Designing a nanobody against Pseudomonas prophage PssSM-03

The target, Prophage PssSM-03: MSKPFDMELFLGGVLTGSHATRHRHLRQAKAIQTAIANRWQRDNPWTWQRKHLAWFLNYQVNPNAESTRYYYLLTVHLLITRLGKSWQFKQ

The starting nanobody, numbered sequentially along its chain: QVQLVESGGGLVRTGGSLRLSCAASGSSIAKDLVKWYRQAPGLQREWIATIFSEILKFYASSVEGRFTGSRENEETVYLYLNNLEPEDTAVYYCEVWVPETKRSYWGQGTQVTVSS

Modelled complex:
């Protein structure tokens, strides 16, 4: 059981847009998966909590890179949509 | 060009509620990053909320639990202010960051005054 959880299959029903847009979302989703798995040993998004995504957004994304943060927010939005969640974060 | 108008400010007693709006004239802001700030007299502007979507929102700890943002249509974002205290007295601003141009647009602000 060493294969990471299949993010492409997980997001397949919610990915839309151009090929480039879908590829970016998948790449970013895999980056989020890797970061959370390295820090929390959770590679399955069904086990993620609000604190895991908050940690990623606060500490793994440069706050001064507005474009990069915006596109990660788009990917986080897809992730929580697929999870059926509505999350409010505090800082 | 995005023209923003904040409205909904006013004078209210401690414990009261207001609904602020940030309206874009003639433009959709549905895909834009919308943030709320406030500036009390003599202080620096303070970020208080980011409303990305109905399911993804961010709040400063000073307002969390009392303020709620909402995207109710493609041209307007609301900020519901509840359990207001005198320390909430400030001019409230919205900022819209447009991803396609990487530019920010600001409204003129709306005054909120909370009396004891």
């Amino acid at each position: 059981m060493s294969k990471p959880f299949d993010m492409e299959l997980f997001l397949g029903g919610v990915l839309t847009g151009s090929h480039a847009t879908r590829h970016r979302h998948l790449r970013q989703a895999k980056a989020i998966q890797t970061a959370i798995a390295n820090r929390w040993q959770r590679d399955n998004p069904w086990t993620w909590q609000r604190k895991h995504l908050a940690w990623f957004l606060n500490y793994q994304v440069n706050p001064n890179a507005e474009s990069t943060r915006y596109y990660y927010l788009l990917t986080v939005h897809l992730l929580i949509t697929r999870l059926g969640k509505s999350w409010q974060f505090k800082q | 060009q995005v023209q923003l108008v904040e409205s909904g400010g006013g004078l209210v007693r401690t414990g009261g509620s207001l609904r602020l709006s940030c309206a874009a004239s003639g433009s959709s802001i549905a895909k834009d990053l919308v943030k709320w700030y406030r500036q009390a007299p003599g202080l620096q502007r303070e970020w208080i909320a980011t409303i990305f979507s109905e399911i993804l929102k961010f709040y400063a700890s000073s307002v969390e639990g009392r303020f709620t943002g909402s995207r109710e249509n493609e041209e307007t974002v609301y900020l519901y202010l509840n359990n207001l205290e005198p320390e909430d007295t400030a001019v409230y601003y919205c900022e819209v960051w447009v991803p396609e141009t990487k530019r920010s647009y600001w409204g003129q602000g709306t005054q909120v005054t909370v009396s004891s």

All structures and effects on binding here are computed predictions, presumably reasonable but never measured.

Q: The binder's Ile55, in CDR2, rests against target His77, Ile80, Thr81 and Ser86, and shares a backbone hydrogen bond with Trp87. Does mutating isoleucine 55 to serine give a binder at least as good as the start?

A: No, it is predicted to fall far short, with no reliable binding pose. Serine is probably too small and polar to cover this patch.

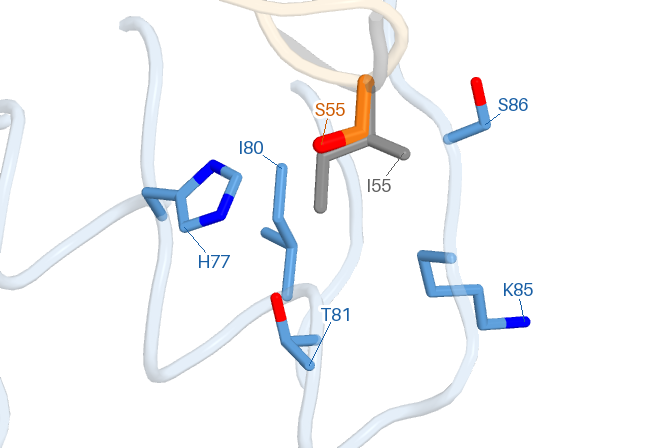
Isoleucine 55 (gray) to serine (orange), overlaid on the earlier pose, with target His77, Ile80, Thr81 and Ser86 in blue. Here and below, any dashes link polar atoms that lie close in one sampled model; the text goes by what most predictions agree on, which may be fewer bonds.

Q: At that same patch, is the effect of isoleucine 55 to threonine positive, negative or null?

A: Strongly negative in the prediction, again without a dependable pose. Threonine branches at its beta carbon like isoleucine, so branching alone apparently cannot replace a larger, nonpolar side chain.

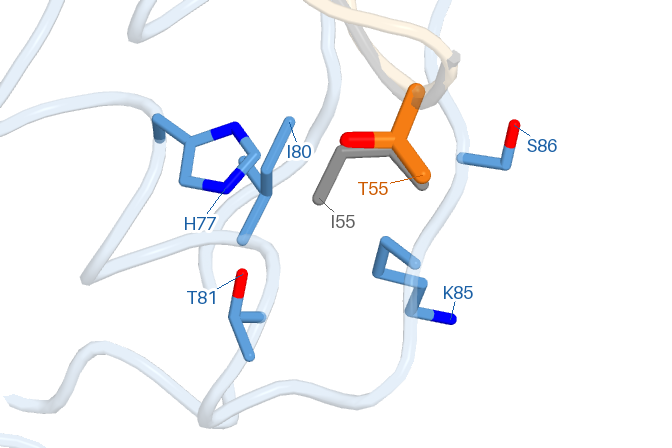
Isoleucine 55 to threonine, overlaid on the earlier pose beside target His77, Ile80 and Thr81.

Q: The binder's Phe52, also in CDR2, lies along a target helix, touching Tyr70, Leu73, Leu74 and His77. What would you anticipate from phenylalanine 52 to leucine?

A: A large predicted decline. No convincing complex emerges, which suggests that being hydrophobic is not enough here.

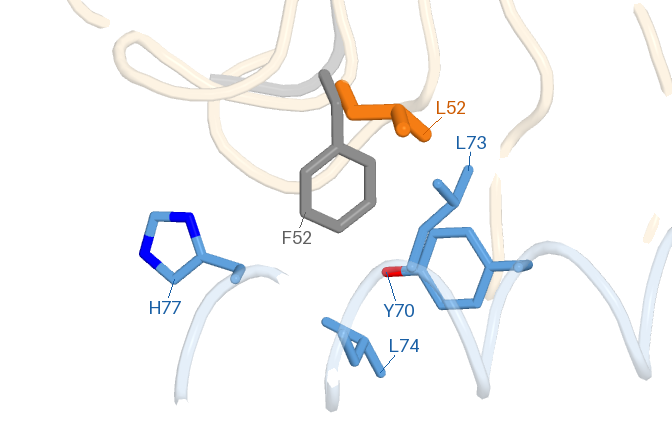
Phenylalanine 52 to leucine, overlaid on the earlier pose beside target Tyr70, Leu73, Leu74 and His77.

Q: In CDR1, the binder's Leu33 only grazes target Tyr70 and Leu73. Does leucine 33 to glutamine at least match the start?

A: No, predicted binding is far worse, and the pose is uncertain. Even a light contact may shelter a side chain from water, a costly setting for a polar amide.

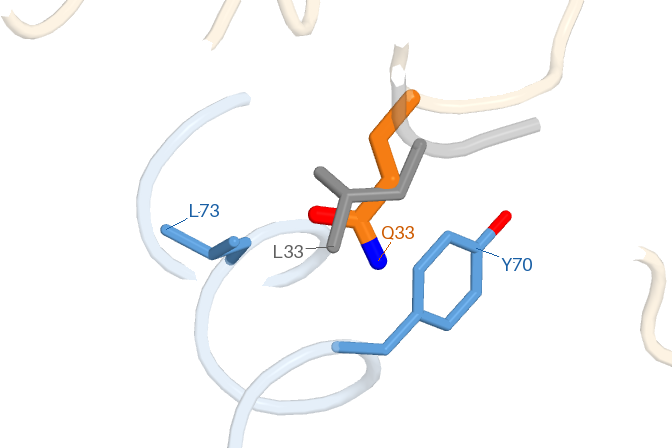
Leucine 33 to glutamine, overlaid on the earlier pose beside target Tyr70 and Leu73.

Q: The binder's Ser53, in CDR2, hydrogen-bonds to target His77. Does serine 53 to leucine help, hurt or do nothing?

A: It is predicted to hurt badly, leaving no trustworthy pose. Leucine lacks the hydroxyl for such a bond, and its bulk may crowd the histidine.

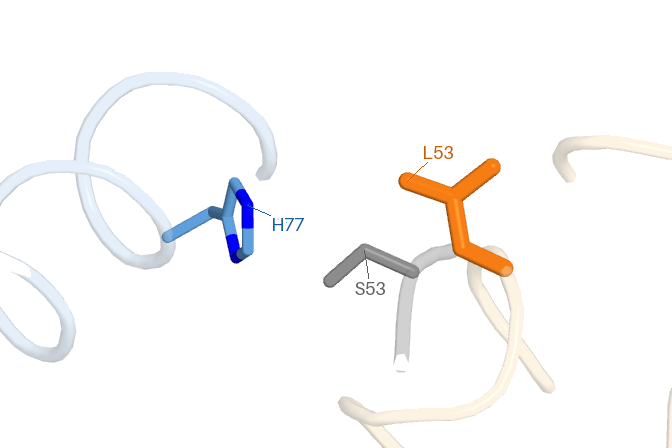
Serine 53 to leucine, with target His77.

Q: In CDR3, the binder's Pro99 sits against target Tyr70. What would you expect from proline 99 to phenylalanine?

A: A decline in predicted binding. The ring touches target Tyr70 and Tyr71, but the binder's Glu64 loses contact with target Lys90. Proline's stiffening of the loop may matter more than added surface.

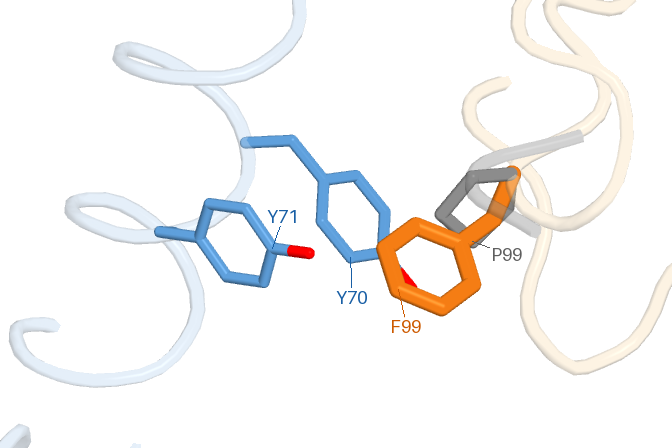
Proline 99 to phenylalanine, with target Tyr70 and Tyr71.

Q: Return to the binder's Phe52, against target Tyr70, Leu73, Leu74 and His77. Does phenylalanine 52 to valine clear the bar set by the start?

A: Yes, it surpasses it in the prediction and becomes the best design so far. Val52 touches only target Leu73. The binder's Leu33 now settles against target Tyr70 and Leu73, while its Lys31 loses a backbone hydrogen bond to that tyrosine. Short, beta-branched valine may suit the local backbone and let neighbours approach, though the contacts do not explain why leucine fares so differently.

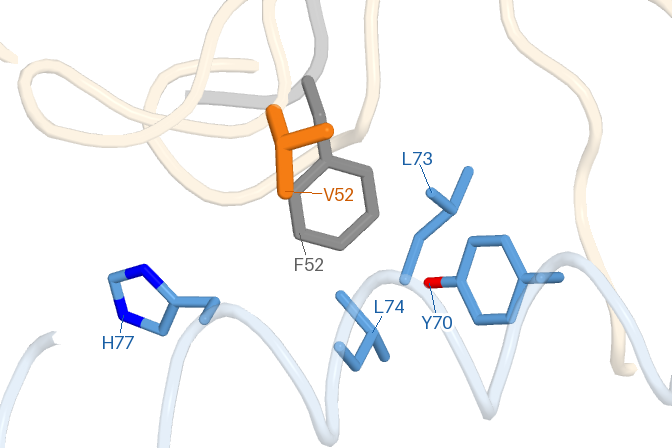
Phenylalanine 52 to valine, with target Tyr70, Leu73, Leu74 and His77.

Q: The backbone of the binder's Lys57, in CDR2, pairs with a target strand at Trp87 and Phe89. With Val52 carried forward, is lysine 57 to asparagine positive, negative or null?

A: Sharply negative, by prediction, with no reliable placement. Asparagine favors strand geometry less than lysine does, so it may unsettle the pairing.

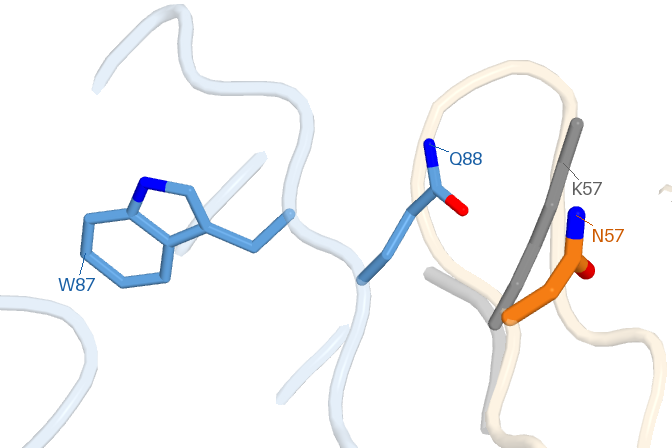
Lysine 57 to asparagine, overlaid on the earlier pose beside target Trp87 and Gln88.

Q: Next door, the binder's Phe58 touches target Leu57, Leu73 and Phe89. What should follow from phenylalanine 58 to isoleucine?

A: A predicted improvement, so Ile58 joins Val52 in the best design so far. It touches only target Phe89, so contacts alone do not explain the gain. Isoleucine's preference for strands may steady the neighbouring backbone bonds.

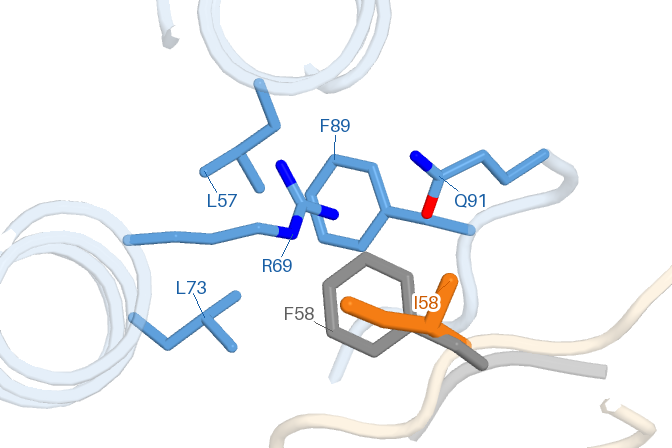
Phenylalanine 58 to isoleucine, with target Leu57, Leu73 and Phe89.

Q: The binder's Leu33 now leans on target Tyr70 and Leu73. Does leucine 33 to asparagine hold up against the best design so far?

A: No, it is predicted to be far weaker, with no credible pose. As with glutamine, an amide seems ill suited to this nonpolar surface.

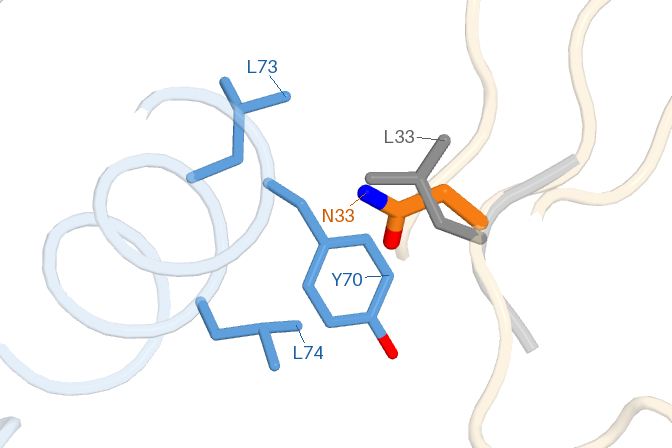
Leucine 33 to asparagine, overlaid on the earlier pose beside target Tyr70, Leu73 and Leu74.

Q: The binder's Ile55 still meets target His77, Ile80, Thr81 and Ser86. With Val52 and Ile58 present, which way does isoleucine 55 to serine move affinity, if at all?

A: Steeply down in the prediction, and the pose is again unresolved. The gains elsewhere apparently cannot replace this packing.

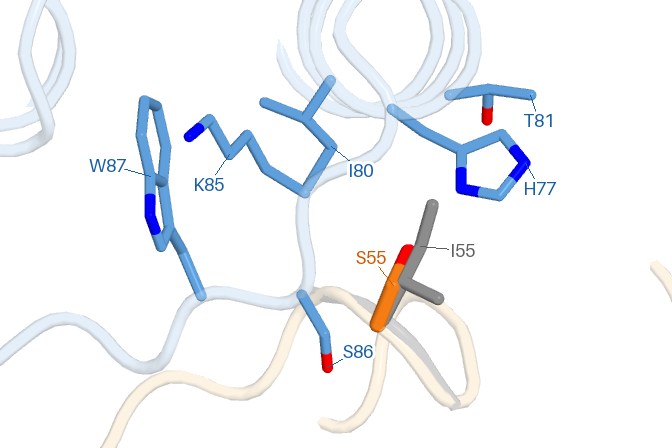
Isoleucine 55 to serine, overlaid on the earlier pose beside target His77, Ile80, Thr81 and Trp87.

Q: The binder's Pro99 now touches both Tyr70 and Tyr71 of the target. What would you anticipate from proline 99 to methionine?

A: Weaker predicted binding. Methionine reaches both tyrosines, but the binder's Leu33 loses target Leu73. As with phenylalanine, a contact slips elsewhere, hinting that proline helps position the binder.

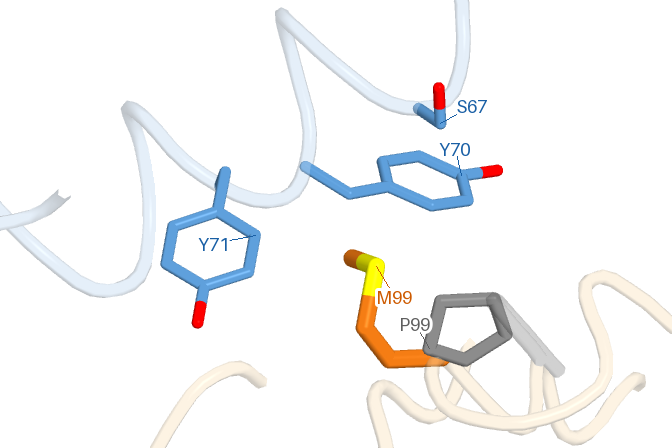
Proline 99 to methionine, with target Ser67, Tyr70 and Tyr71.

Q: The binder's Leu33 touches target Tyr70 and Leu73, and its Leu56, in CDR2, touches target Val76, His77, Ile80 and Phe89. Does a variant combining leucine 33 to valine and leucine 56 to phenylalanine clear the bar?

A: Yes, it is predicted to bind better, and both mutations are carried forward. Val33 keeps only target Tyr70, while Phe56 retains leucine's partners and adds target Leu57 and Leu73. The ring plausibly fills the space between helix and strand, but this variant alone cannot apportion credit.

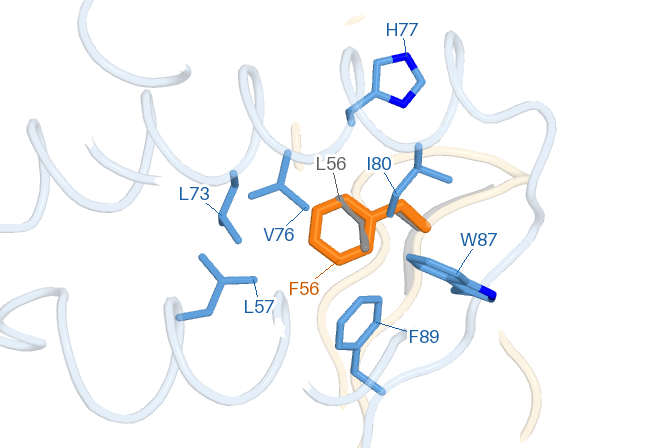
Leucine 56 to phenylalanine, with target Leu57, Leu73, Val76, His77, Ile80 and Phe89.

Q: The binder's Ile58 rests on target Phe89. Is isoleucine 58 to tyrosine positive, negative or null?

A: Strongly negative, as modelled, with no dependable complex. With the binder's Phe56 nearby, there may be little room for another ring and its hydroxyl.

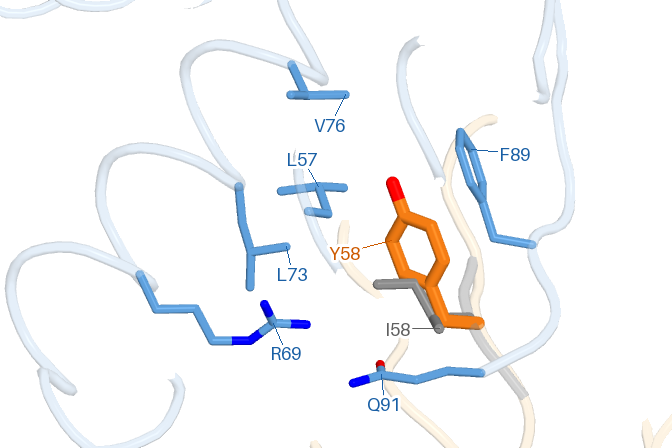
Isoleucine 58 to tyrosine, overlaid on the earlier pose beside target Leu57, Leu73 and Phe89.

Q: At that same contact with target Phe89, what do you expect from isoleucine 58 to tryptophan?

A: A large predicted decline, and no settled pose. Isoleucine has now outdone phenylalanine, tyrosine and tryptophan, suggesting that a compact side chain fits better.

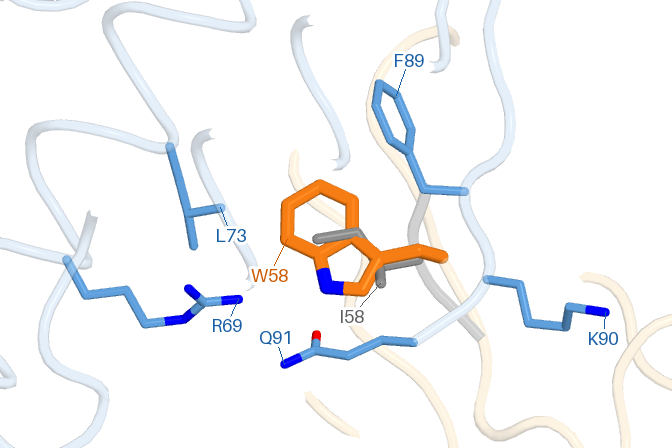
Isoleucine 58 to tryptophan, overlaid on the earlier pose beside target Arg69, Leu73 and Phe89.

Q: The binder's Val33 touches target Tyr70. Is valine 33 to leucine at least as good as the best design so far?

A: Yes, it roughly matches it in the prediction, and Val33 stays. Leucine touches target Tyr70 and Leu73, but the binder's Val52 loses Leu73, perhaps an even trade. Since undoing this mutation changes little, Phe56 probably accounts for the earlier joint gain.

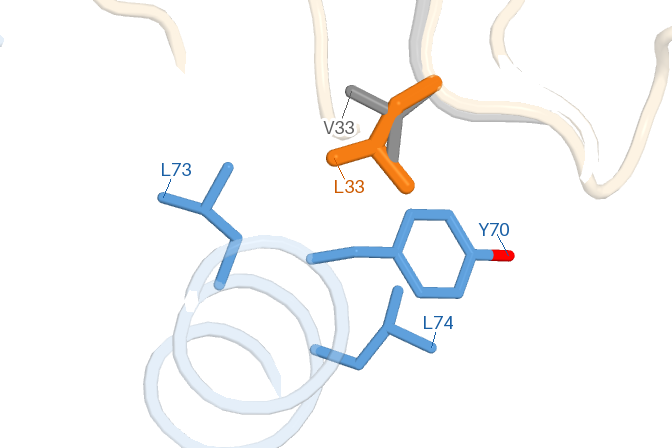
Valine 33 to leucine, with target Tyr70, Leu73 and Leu74.

The best design overall carries leucine 33 to valine, phenylalanine 52 to valine, leucine 56 to phenylalanine and phenylalanine 58 to isoleucine. It is predicted to bind far better than the start, with a confidently modelled interface.

Its sequence: QVQLVESGGGLVRTGGSLRLSCAASGSSIAKDVVKWYRQAPGLQREWIATIVSEIFKIYASSVEGRFTGSRENEETVYLYLNNLEPEDTAVYYCEVWVPETKRSYWGQGTQVTVSS

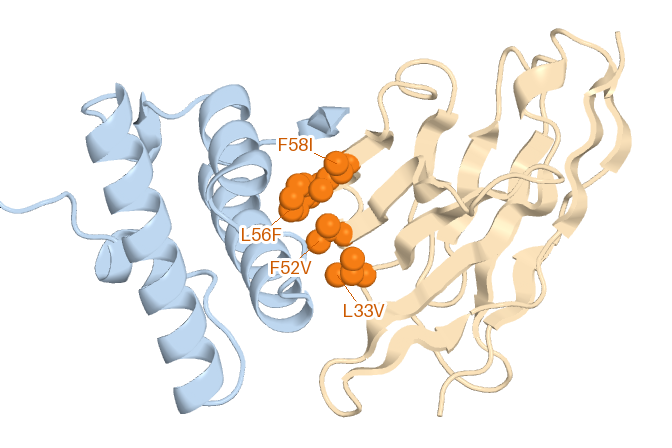
The final complex, with the target pale blue, the binder pale orange and the mutated side chains as orange spheres.

The predictions favor a binder whose CDR2 pairs with the target's strand while covering the adjacent helix. Binder Ile55, Lys57 and Tyr59 supply backbone hydrogen bonds to target Trp87, Phe89 and Gln91. The favored side chains are isoleucine at binder position 55, an aromatic ring at 56, and compact, beta-branched hydrophobic residues at 52 and 58. Along the helix, binder Ser53 bonds to target His77, while valine or leucine at 33 and proline at 99 meet target Tyr70. Binder Trp97, never varied, also touches that tyrosine and bonds to target Glu66.

In the binder, the predictions argue against small polar residues at 55, amides at 33, asparagine at 57, leucine at 52 or 53, tyrosine or tryptophan at 58, and phenylalanine or methionine at 99.